Substitutions in an antibody Fv modelled against a peptidoglycan binding-like domain

The target was a peptidoglycan binding-like domain-containing protein from Paracoccaceae.

Target sequence: MINRRNILISAPAALLCAHAATAQSAGVTVEEVRAVFEQRDRGTRMMAQRGLQGEGYYTGPIDGAWGPGTAEAYRKLIASPRYQRHASGWTWSREAQVIDTLLFLNSDAFL

Starting Fv, with heavy (HC) and light (LC) chains each numbered sequentially: VH: EVQLQQSGAELVKPGASVKLSCTASGFTYTNSISHWVKQRPEQGLEWIGRIYLGNGKTKYDPKFQGKATITADTSSNSAYLQLSSLTSEDTAVYYCSRFVRHLGEEYWGQGTLVTVSA VL: DIQMTQSPSSLSASLGGKVTITCKASQDIAELLAWYQHKPGKGPRLLIHYTSILLPGIPSRFSGSGSGRDYSFSISNLEPEDIATYYCLQFLRSYTFGGGTKLEIK

Folding the sequences together gives this model.
């Protein structure tokens, strides 16, 4: 269901019902990140892997291929205190949040 | 209601410095980024730099390094742009913005005109 | 150091019509691109983030697409309030605005 044009309704009530929505939105899932990763061209996929490598989460080849190493790197990123502080309180578009997570380590404008 | 109020217009001489302010109200300060943008007469928008208010870290367009200094005061919910060694090329309207990433909200000030004239 | 080439520099179109504006980046910017509307006497207004995601409150007649170095922005069903200058902005490394497109409606 998530796509680039899908606008999720994020309301203040989502904070009050965070645990009901949190099975899906306890934070961005690795599966959601994979879905948007696979929609990118190869250069962008490699750039995402380079960001993970630079932070020390990824040691595999920079080839744009999603494998267990890339999945594990995103699990580490998502679990990190830095990411969790950033993700806290997100109420805007889920699609935007997933893309933000995919490229969290790549954009100077967000860090 | 959220507002970004910028300081008033400035008429300054070449070689001087000026410090512009941008104060947010009606807005909870958390994980927000303040940007500064320049628009010369009859020109497009140019990004000057930004400050992340949570940690004070800055980034500048290379054209403005040495020209611009961006600071913030979290207690007053304000950001500042200082321009040094002013020349006629610094005559412009300067806009500030505040982006709240997790809310998808962006607010802009009304702009501050700086005129550099001998 | 990333340049953004925006085309065209000006447009004239009819009410109810559709216009398309393009931006080309000097390198792959990983879809980290935004579109802004700027009207005289006001600050810029963010319309679209991450190439294609509309900000809250932005009408669906605005749209964006693209990847790599090549990006497009469209307004369908043009209305009088759409008279403005439009800018792309890359935010992969620092920020860089395109040169702008002045839209007039006739």
């Amino acid at each position: 269901m998530i796509n680039r044009r899908n606008i999720l309704i994020s309301a203040p009530a989502a904070l009050l019902c965070a645990h009901a929505a949190t099975a899906q939105s306890a934070g961005v899932t690795v599966e959601e990140v994979r879905a948007v990763f696979e929609q990118r061209d190869r250069g962008t996929r490699m750039m995402a892997q380079r960001g993970l490598q630079g932070e020390g989460y990824y040691t595999g080849p920079i080839d744009g291929a999603w494998g267990p190493g890339t999945a594990e790197a995103y699990r580490k990123l998502i679990a990190s205190p830095r990411y969790q502080r950033h993700a806290s309180g997100w109420t805007w578009s889920r699609e935007a949040q997933v893309i933000d997570t995919l490229l969290f380590l790549n954009s100077d404008a967000f860090l | 209601e959220v507002q970004l109020q910028q300081s008033g217009a400035e008429l300054v001489k070449p070689g001087a410095s000026v410090k512009l302010s941008c104060t947010a109200s009606g807005f909870t300060y958390t994980n927000s980024i303040s940007h500064w943008v320049k628009q010369r007469p009859e020109q497009g928008l140019e990004w000057i730099g930004r400050i992340y208010l949570g940690n004070g870290k800055t980034k500048y367009d290379p054209k403005f390094q040495g020209k611009a200094t961006i600071t913030a005061d979290t207690s007053s919910n304000s950001a500042y742009l200082q321009l040094s060694s002013l020349t006629s090329e610094d005559t412009a309207v300067y806009y500030c913005s505040r982006f709240v990433r997790h809310l998808g909200e962006e607010y802009w000030g009304q702009g501050t005109l700086v005129t550099v004239s001998a | 150091d990333i340049q953004m080439t925006q085309s065209p520099s000006s447009l004239s179109a009819s009410l109810g019509g559709k216009v398309t504006i393009t931006c080309k980046a000097s390198q792959d910017i990983a879809e980290l691109l935004a579109w802004y509307q700027h009207k005289p006497g006001k600050g810029p207004r963010l319309l679209i983030h991450y190439t294609s995601i509309l900000l809250p409150g932005i009408p669906s007649r605005f749209s964006g697409s693209g990847s790599g170095r090549d990006y497009s922005f469209s307004i369908s069903n043009l209305e009088p309030e759409d008279i403005a200058t439009y800018y792309c902005l890359q935010f992969l490394r620092s920020y860089t605005f395109g040169g702008g497109t002045k839209l007039e409606i006739k």

All structures and effects on binding were predicted computationally, not measured.

(1) The first mutant was LC H49N/Y50W. Both original residues lay against target Trp92, and LC Tyr50 also touched Ala96 and hydrogen-bonded to Asp100. The pair was predicted to hurt binding severely. No reliable pose emerged, so neither substitution could be singled out, and the starting design remained the template.

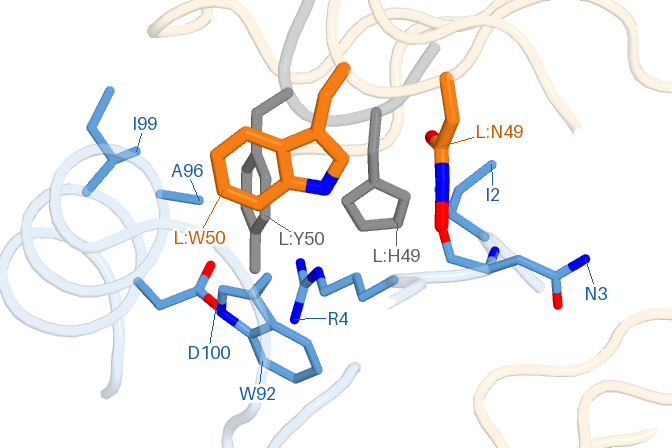
LC H49N/Y50W with target Trp92, Ala96, Ile99 and Asp100 (old side chains gray, new ones orange, target residues blue). Here and below, any dashes link polar atoms that lie close in one sampled model; some don't hold up in repeat predictions, and the text doesn't count them.

(2) LC Y50M replaced the same tyrosine alone. Placed in the template, it shifted predicted binding very unfavorably. The complex could not be modelled with confidence; methionine presumably could replace neither the ring's packing nor the hydroxyl's bond to target Asp100.

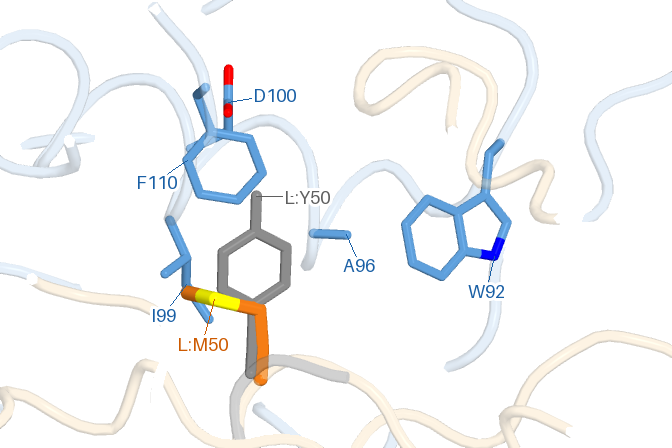
LC Y50M with target Trp92, Ala96, Ile99 and Asp100.

(3) LC L55F enlarged a CDR-L2 leucine resting on target Trp92. According to the model, the mutant probably bound about as tightly as the template, which was retained. Phenylalanine met the same tryptophan, apparently gaining nothing from its ring.

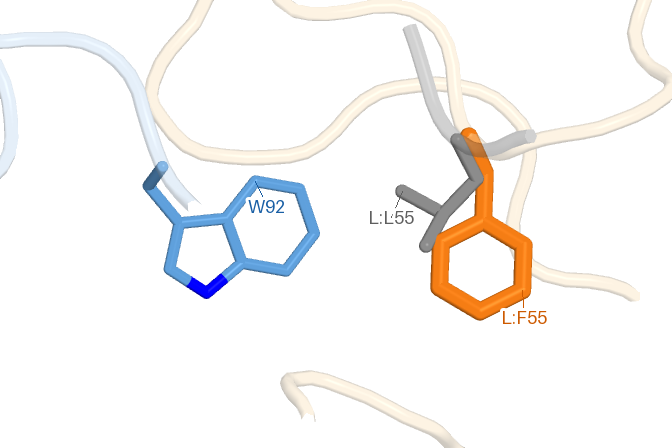
LC L55F beside target Trp92.

(4) HC G104L/LC T51L altered a CDR-H3 glycine that grazed target Trp92 and a CDR-L2 threonine without lasting target contact. Relative to the template, the pair seemed to disfavor the predicted complex and was dropped. No dependable pose was available to explain this, although either leucine might have crowded its loop.

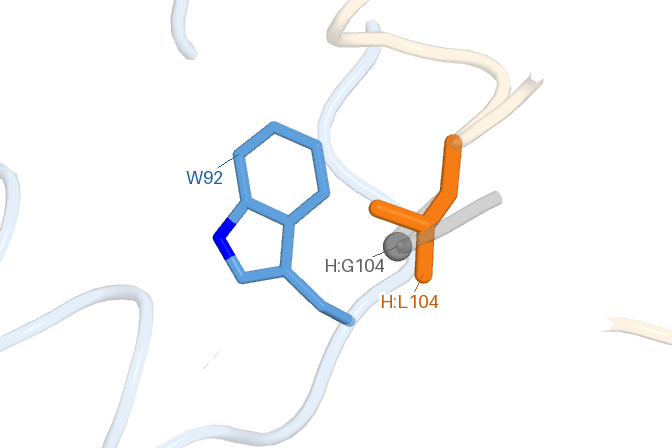
HC G104L near target Trp92.

(5) Next came HC Y52H/LC L54F, in CDR-H2 and CDR-L2, where neither original residue consistently touched the target. The pair helped predicted binding and became the template. HC His52 settled against target Leu111, while LC Phe54 only brushed Trp92. The smaller histidine may have fitted the target's C-terminus better, but it was not tested alone.

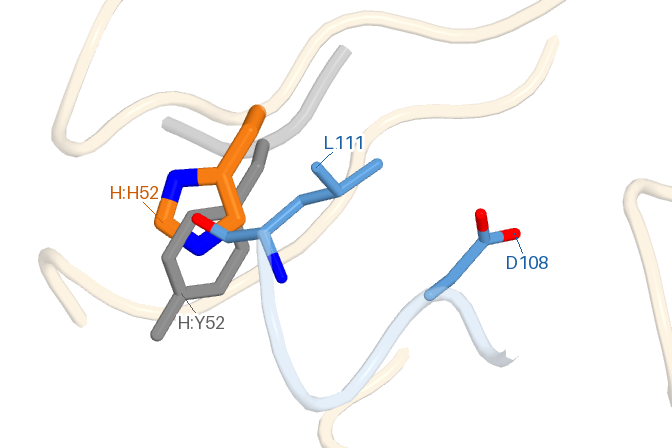
HC Y52H with target Asp108 and Leu111.

(6) LC L32D put a charge in place of a CDR-L1 leucine that contacted target Ile99 and Leu103. In the template, it moved computed binding sharply in the unfavorable direction. No credible pose remained, probably because burying a carboxylate against these aliphatic side chains would cost hydration without providing a partner.

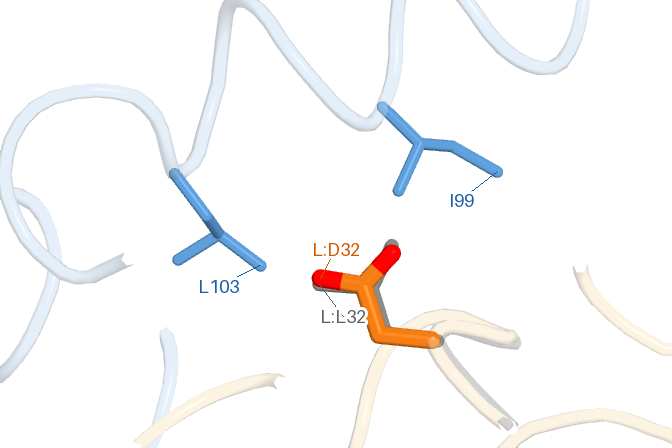
LC L32D with target Ile99 and Leu103.

(7) HC H102A shortened a CDR-H3 histidine that lay on target Gly89 and Trp90 and made a backbone hydrogen bond to Thr91. The mutant was expected to bind more tightly and became the template. Alanine kept the Trp90 contact and a backbone bond to Thr91. As the pose shifted, HC Leu103 reached target Thr91, and HC Asn31 and Arg50 bonded to the backbones of target Arg85 and Asp108, respectively, while LC Asp28 lost target Arg40 and Asp41. The smaller side chain probably let CDR-H3 sit more snugly against the target loop.

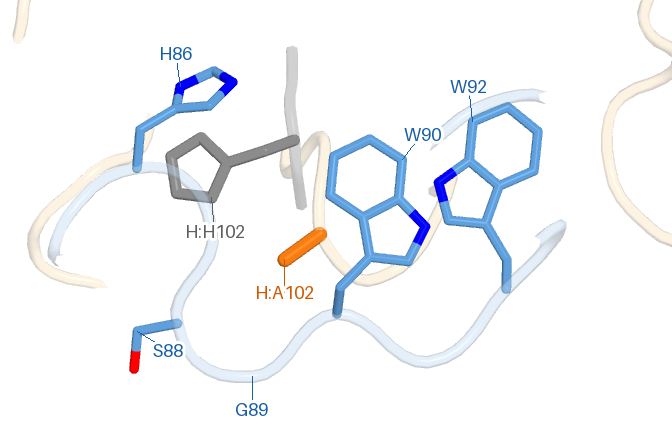
HC H102A with target Gly89, Trp90 and Trp92.

(8) HC K57T/LC F91T/L92V changed a CDR-H2 lysine that skimmed target Leu111 and two CDR-L3 residues. LC Phe91 touched target Phe110, LC Leu92 touched Asn106, and their backbones bonded to Ser107 and Asp108, respectively. Compared with the template, the combination appeared to strongly disfavor the modelled complex. The pose moved and both bonds disappeared: LC Thr91 hardly reached target Ser107, and LC Val92 met Met47 and Leu103 instead. HC Thr57 remained marginal. Two β-branched residues may have distorted CDR-L3, although their effects were not separated.

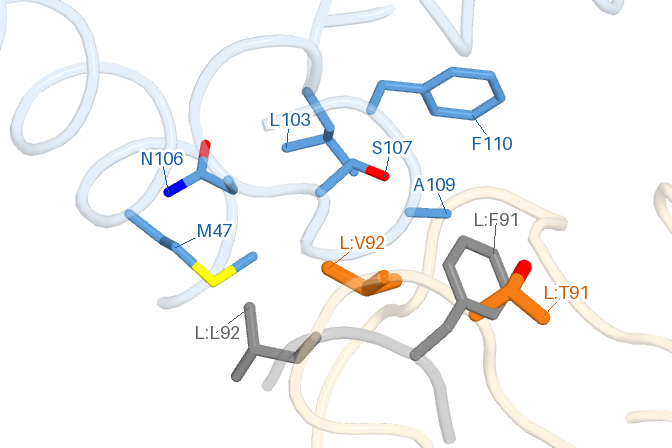
LC F91T/L92V with target Met47, Leu103, Asn106, Ser107 and Phe110.

(9) In the mutant LC A30Q/L32W/F54Y, the replaced alanine had contacted target Met47, the leucine Leu103 and Ser107, and the phenylalanine, faintly, Trp92. Predicted binding suffered greatly. In a displaced pose, LC Gln30 grazed target Arg50, LC Trp32 lay on Gly54 and Ala109, and LC Tyr54 had no stable partner. LC Leu92 also lost its hold on target Asn106 and Asp108. The added bulk in CDR-L1 plausibly pushed the loop off its site.

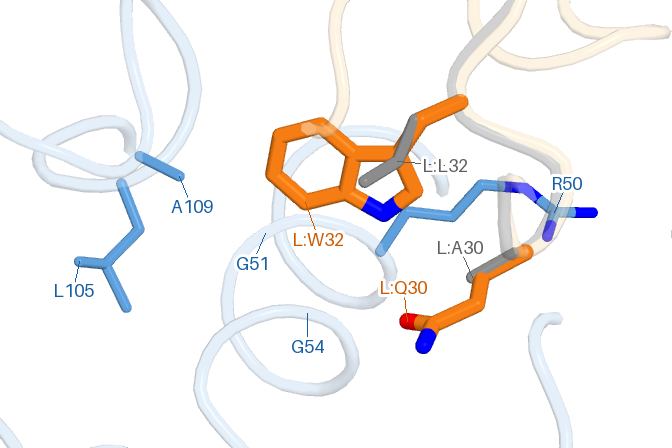
LC A30Q/L32W with target Arg50, Gly54 and Ala109.

(10) HC R50K/LC I53W replaced a CDR-H2 arginine bonded to the backbone of target Asp108 and a CDR-L2 isoleucine set among Trp92, Glu95, Ala96 and Ile99. Introduced into the template, the pair shifted predicted binding far toward weaker association. The pose was uncertain; lysine's poorer hydrogen-bonding capacity, tryptophan's size, or both could have been responsible.

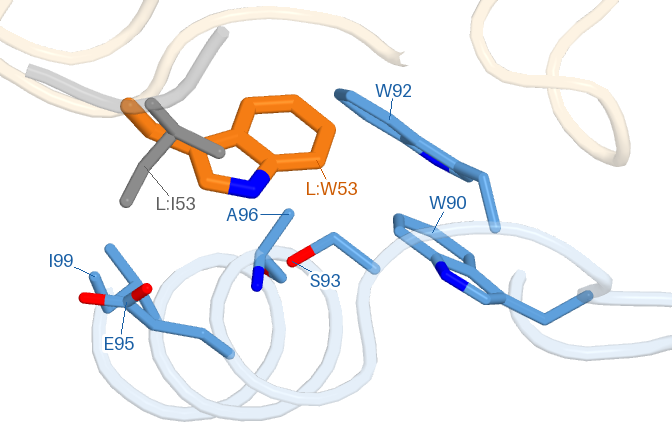
LC I53W with target Trp92, Glu95, Ala96 and Ile99.

(11) HC V100G/LC F54L/L55G removed a CDR-H3 valine lacking steady target contact, restored leucine where LC Phe54 brushed target Trp92, and removed the leucine resting on that tryptophan. The model indicated probably tighter binding, and this mutant became the template. HC Gly100 made no regular contact, and both LC residues only grazed Trp92. In the adjusted pose, however, HC Ile33 met target Ala109, HC His52 regained Leu111, and HC Arg50 traded its backbone bond to Asp108 for a salt bridge. Although other hydrogen bonds were lost, the glycines may have allowed a better overall fit; no single substitution could be credited.

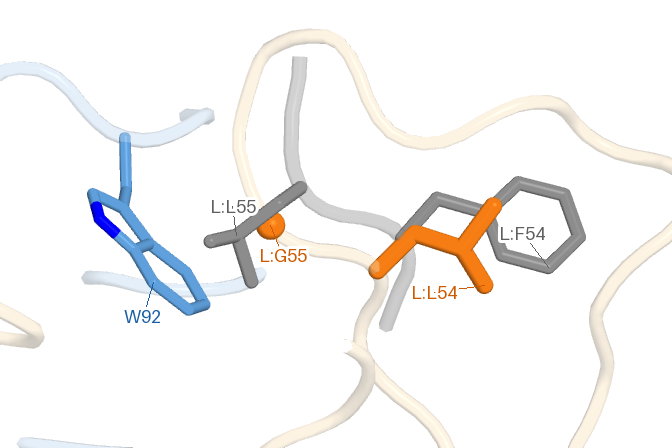
LC F54L/L55G beside target Trp92.

(12) HC A102N/LC L32N exchanged the alanine on target Trp90 and the leucine on target Leu103, Asn106 and Ser107 for asparagines. Relative to the template, this seemed greatly to disfavor complex formation in the model. HC Asn102 still touched Trp90, but LC Asn32 disengaged, and HC Arg101 and Leu103 lost backbone bonds to target His86 and Trp92, respectively. Together with mutant 6, this suggested that LC position 32 needed a nonpolar side chain, though HC A102N may have contributed.

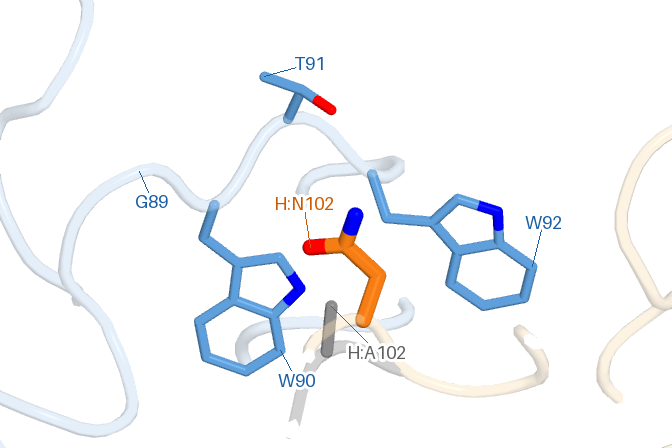
HC A102N with target Gly89, Trp90, Thr91 and Trp92.

(13) LC I53H concerned the isoleucine now packed against target Trp92, Ala96 and Ile99. It was predicted to harm binding substantially. Histidine hydrogen-bonded to target Ser93 instead, the pose changed, and the same CDR-H3 backbone bonds were lost. The new polar bond apparently could not repay the loss of compact hydrophobic packing.

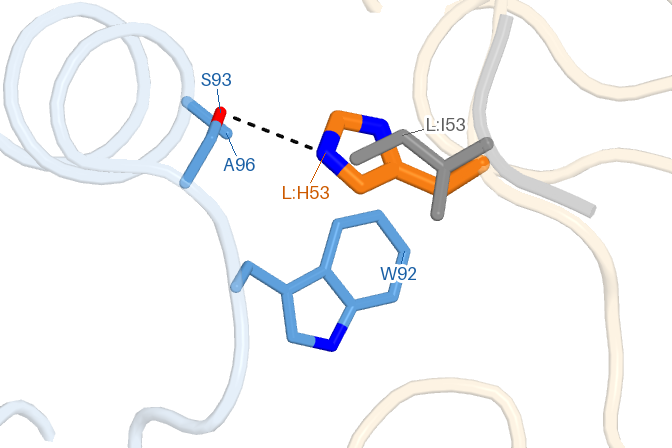
LC I53H with target Trp92, Ser93 and Ala96.

(14) HC I33D replaced the CDR-H1 isoleucine lying on target Ala109. Within the template, it shifted expected binding unfavorably. Aspartate scarcely reached Ala109, and HC Arg50 lost its salt bridge to target Asp108, although HC Arg101 gained one to Asp100. The new carboxylate may have repelled Asp108 or competed for HC Arg50.

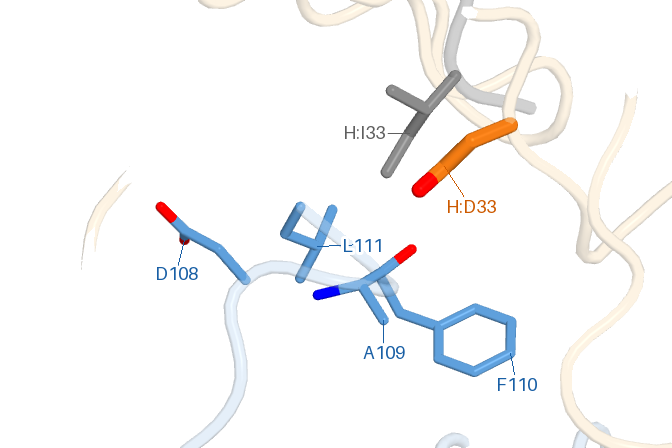
HC I33D with target Asp108 and Ala109.

(15) HC K59T/LC L32M/Y95F altered a CDR-H2 lysine salt-bridged to target Asp108, the leucine on Leu103, Asn106 and Ser107, and a CDR-L3 tyrosine against Asp108. The mutant was computed to bind roughly as tightly and was not adopted. HC Thr59 lost contact, LC Met32 kept all of leucine's partners, and LC Phe95 moved to target Ala109. Methionine thus seemed an adequate nonpolar replacement and the lysine's bridge dispensable, unless opposing effects cancelled.

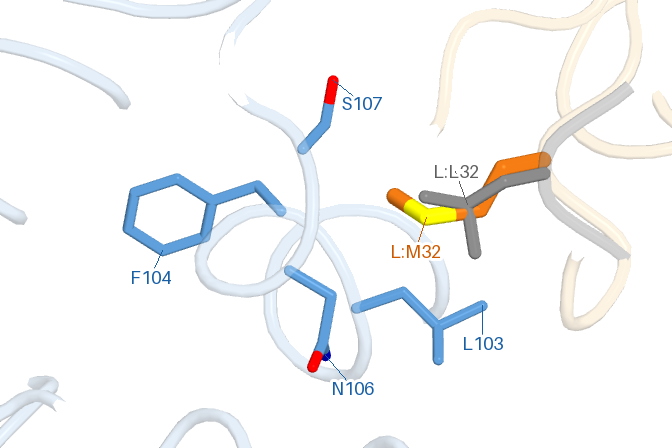
LC L32M with target Leu103, Asn106 and Ser107.

(16) LC Y50W, on its own, replaced the tyrosine that now contacted target Ile99, Asp100 and Leu103 and hydrogen-bonded to Asp100. Against the template, it appeared to disfavor the predicted complex. Tryptophan retained the packing but not the hydrogen bond, which, as with methionine, pointed to a role for the hydroxyl.

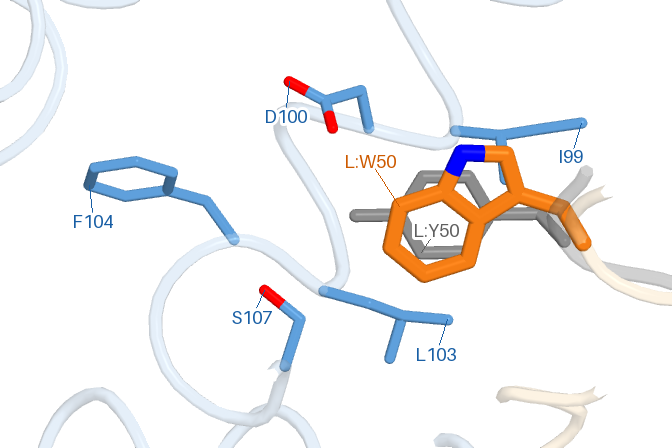
LC Y50W with target Ile99, Asp100 and Leu103.

The best design was mutant 11, which carried HC Y52H/V100G/H102A and LC L55G, with LC position 54 returned to leucine. Its interface was modelled confidently, and its predicted binding was far better than that of the starting Fv.

Final sequence: VH: EVQLQQSGAELVKPGASVKLSCTASGFTYTNSISHWVKQRPEQGLEWIGRIHLGNGKTKYDPKFQGKATITADTSSNSAYLQLSSLTSEDTAVYYCSRFGRALGEEYWGQGTLVTVSA VL: DIQMTQSPSSLSASLGGKVTITCKASQDIAELLAWYQHKPGKGPRLLIHYTSILGPGIPSRFSGSGSGRDYSFSISNLEPEDIATYYCLQFLRSYTFGGGTKLEIK

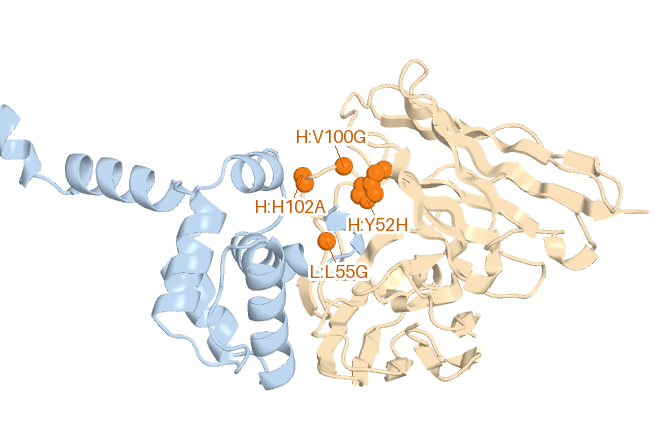
The final complex, with the target pale blue, the Fv pale orange and side chains differing from the start as orange spheres.

Overall, the predictions favored nonpolar cover for the target surface running from Trp92 through Ala96 and Ile99 to Leu103. This came from isoleucine at LC 53, leucine or possibly methionine at LC 32, and tyrosine at LC 50, which also bonded to target Asp100. Along the target loop around Trp90, they favored a small residue at HC 102, flanked by HC Arg101 and Leu103 making backbone bonds. Near the target's C-terminus, the preferred arrangement placed HC Arg50 at Asp108, HC Ile33 on Ala109 and HC His52 on Leu111, with LC Phe91 and Leu92 along Asn106 to Asp108. LC 55 needed no large side chain. The predictions argued against acidic residues at LC 32 or HC 33, histidine at LC 53 and loss of the LC Tyr50 hydroxyl. Less certainly, since these changes came only in combinations, they disfavored extra bulk in CDR-L1 and smaller, β-branched residues at LC 91 and 92.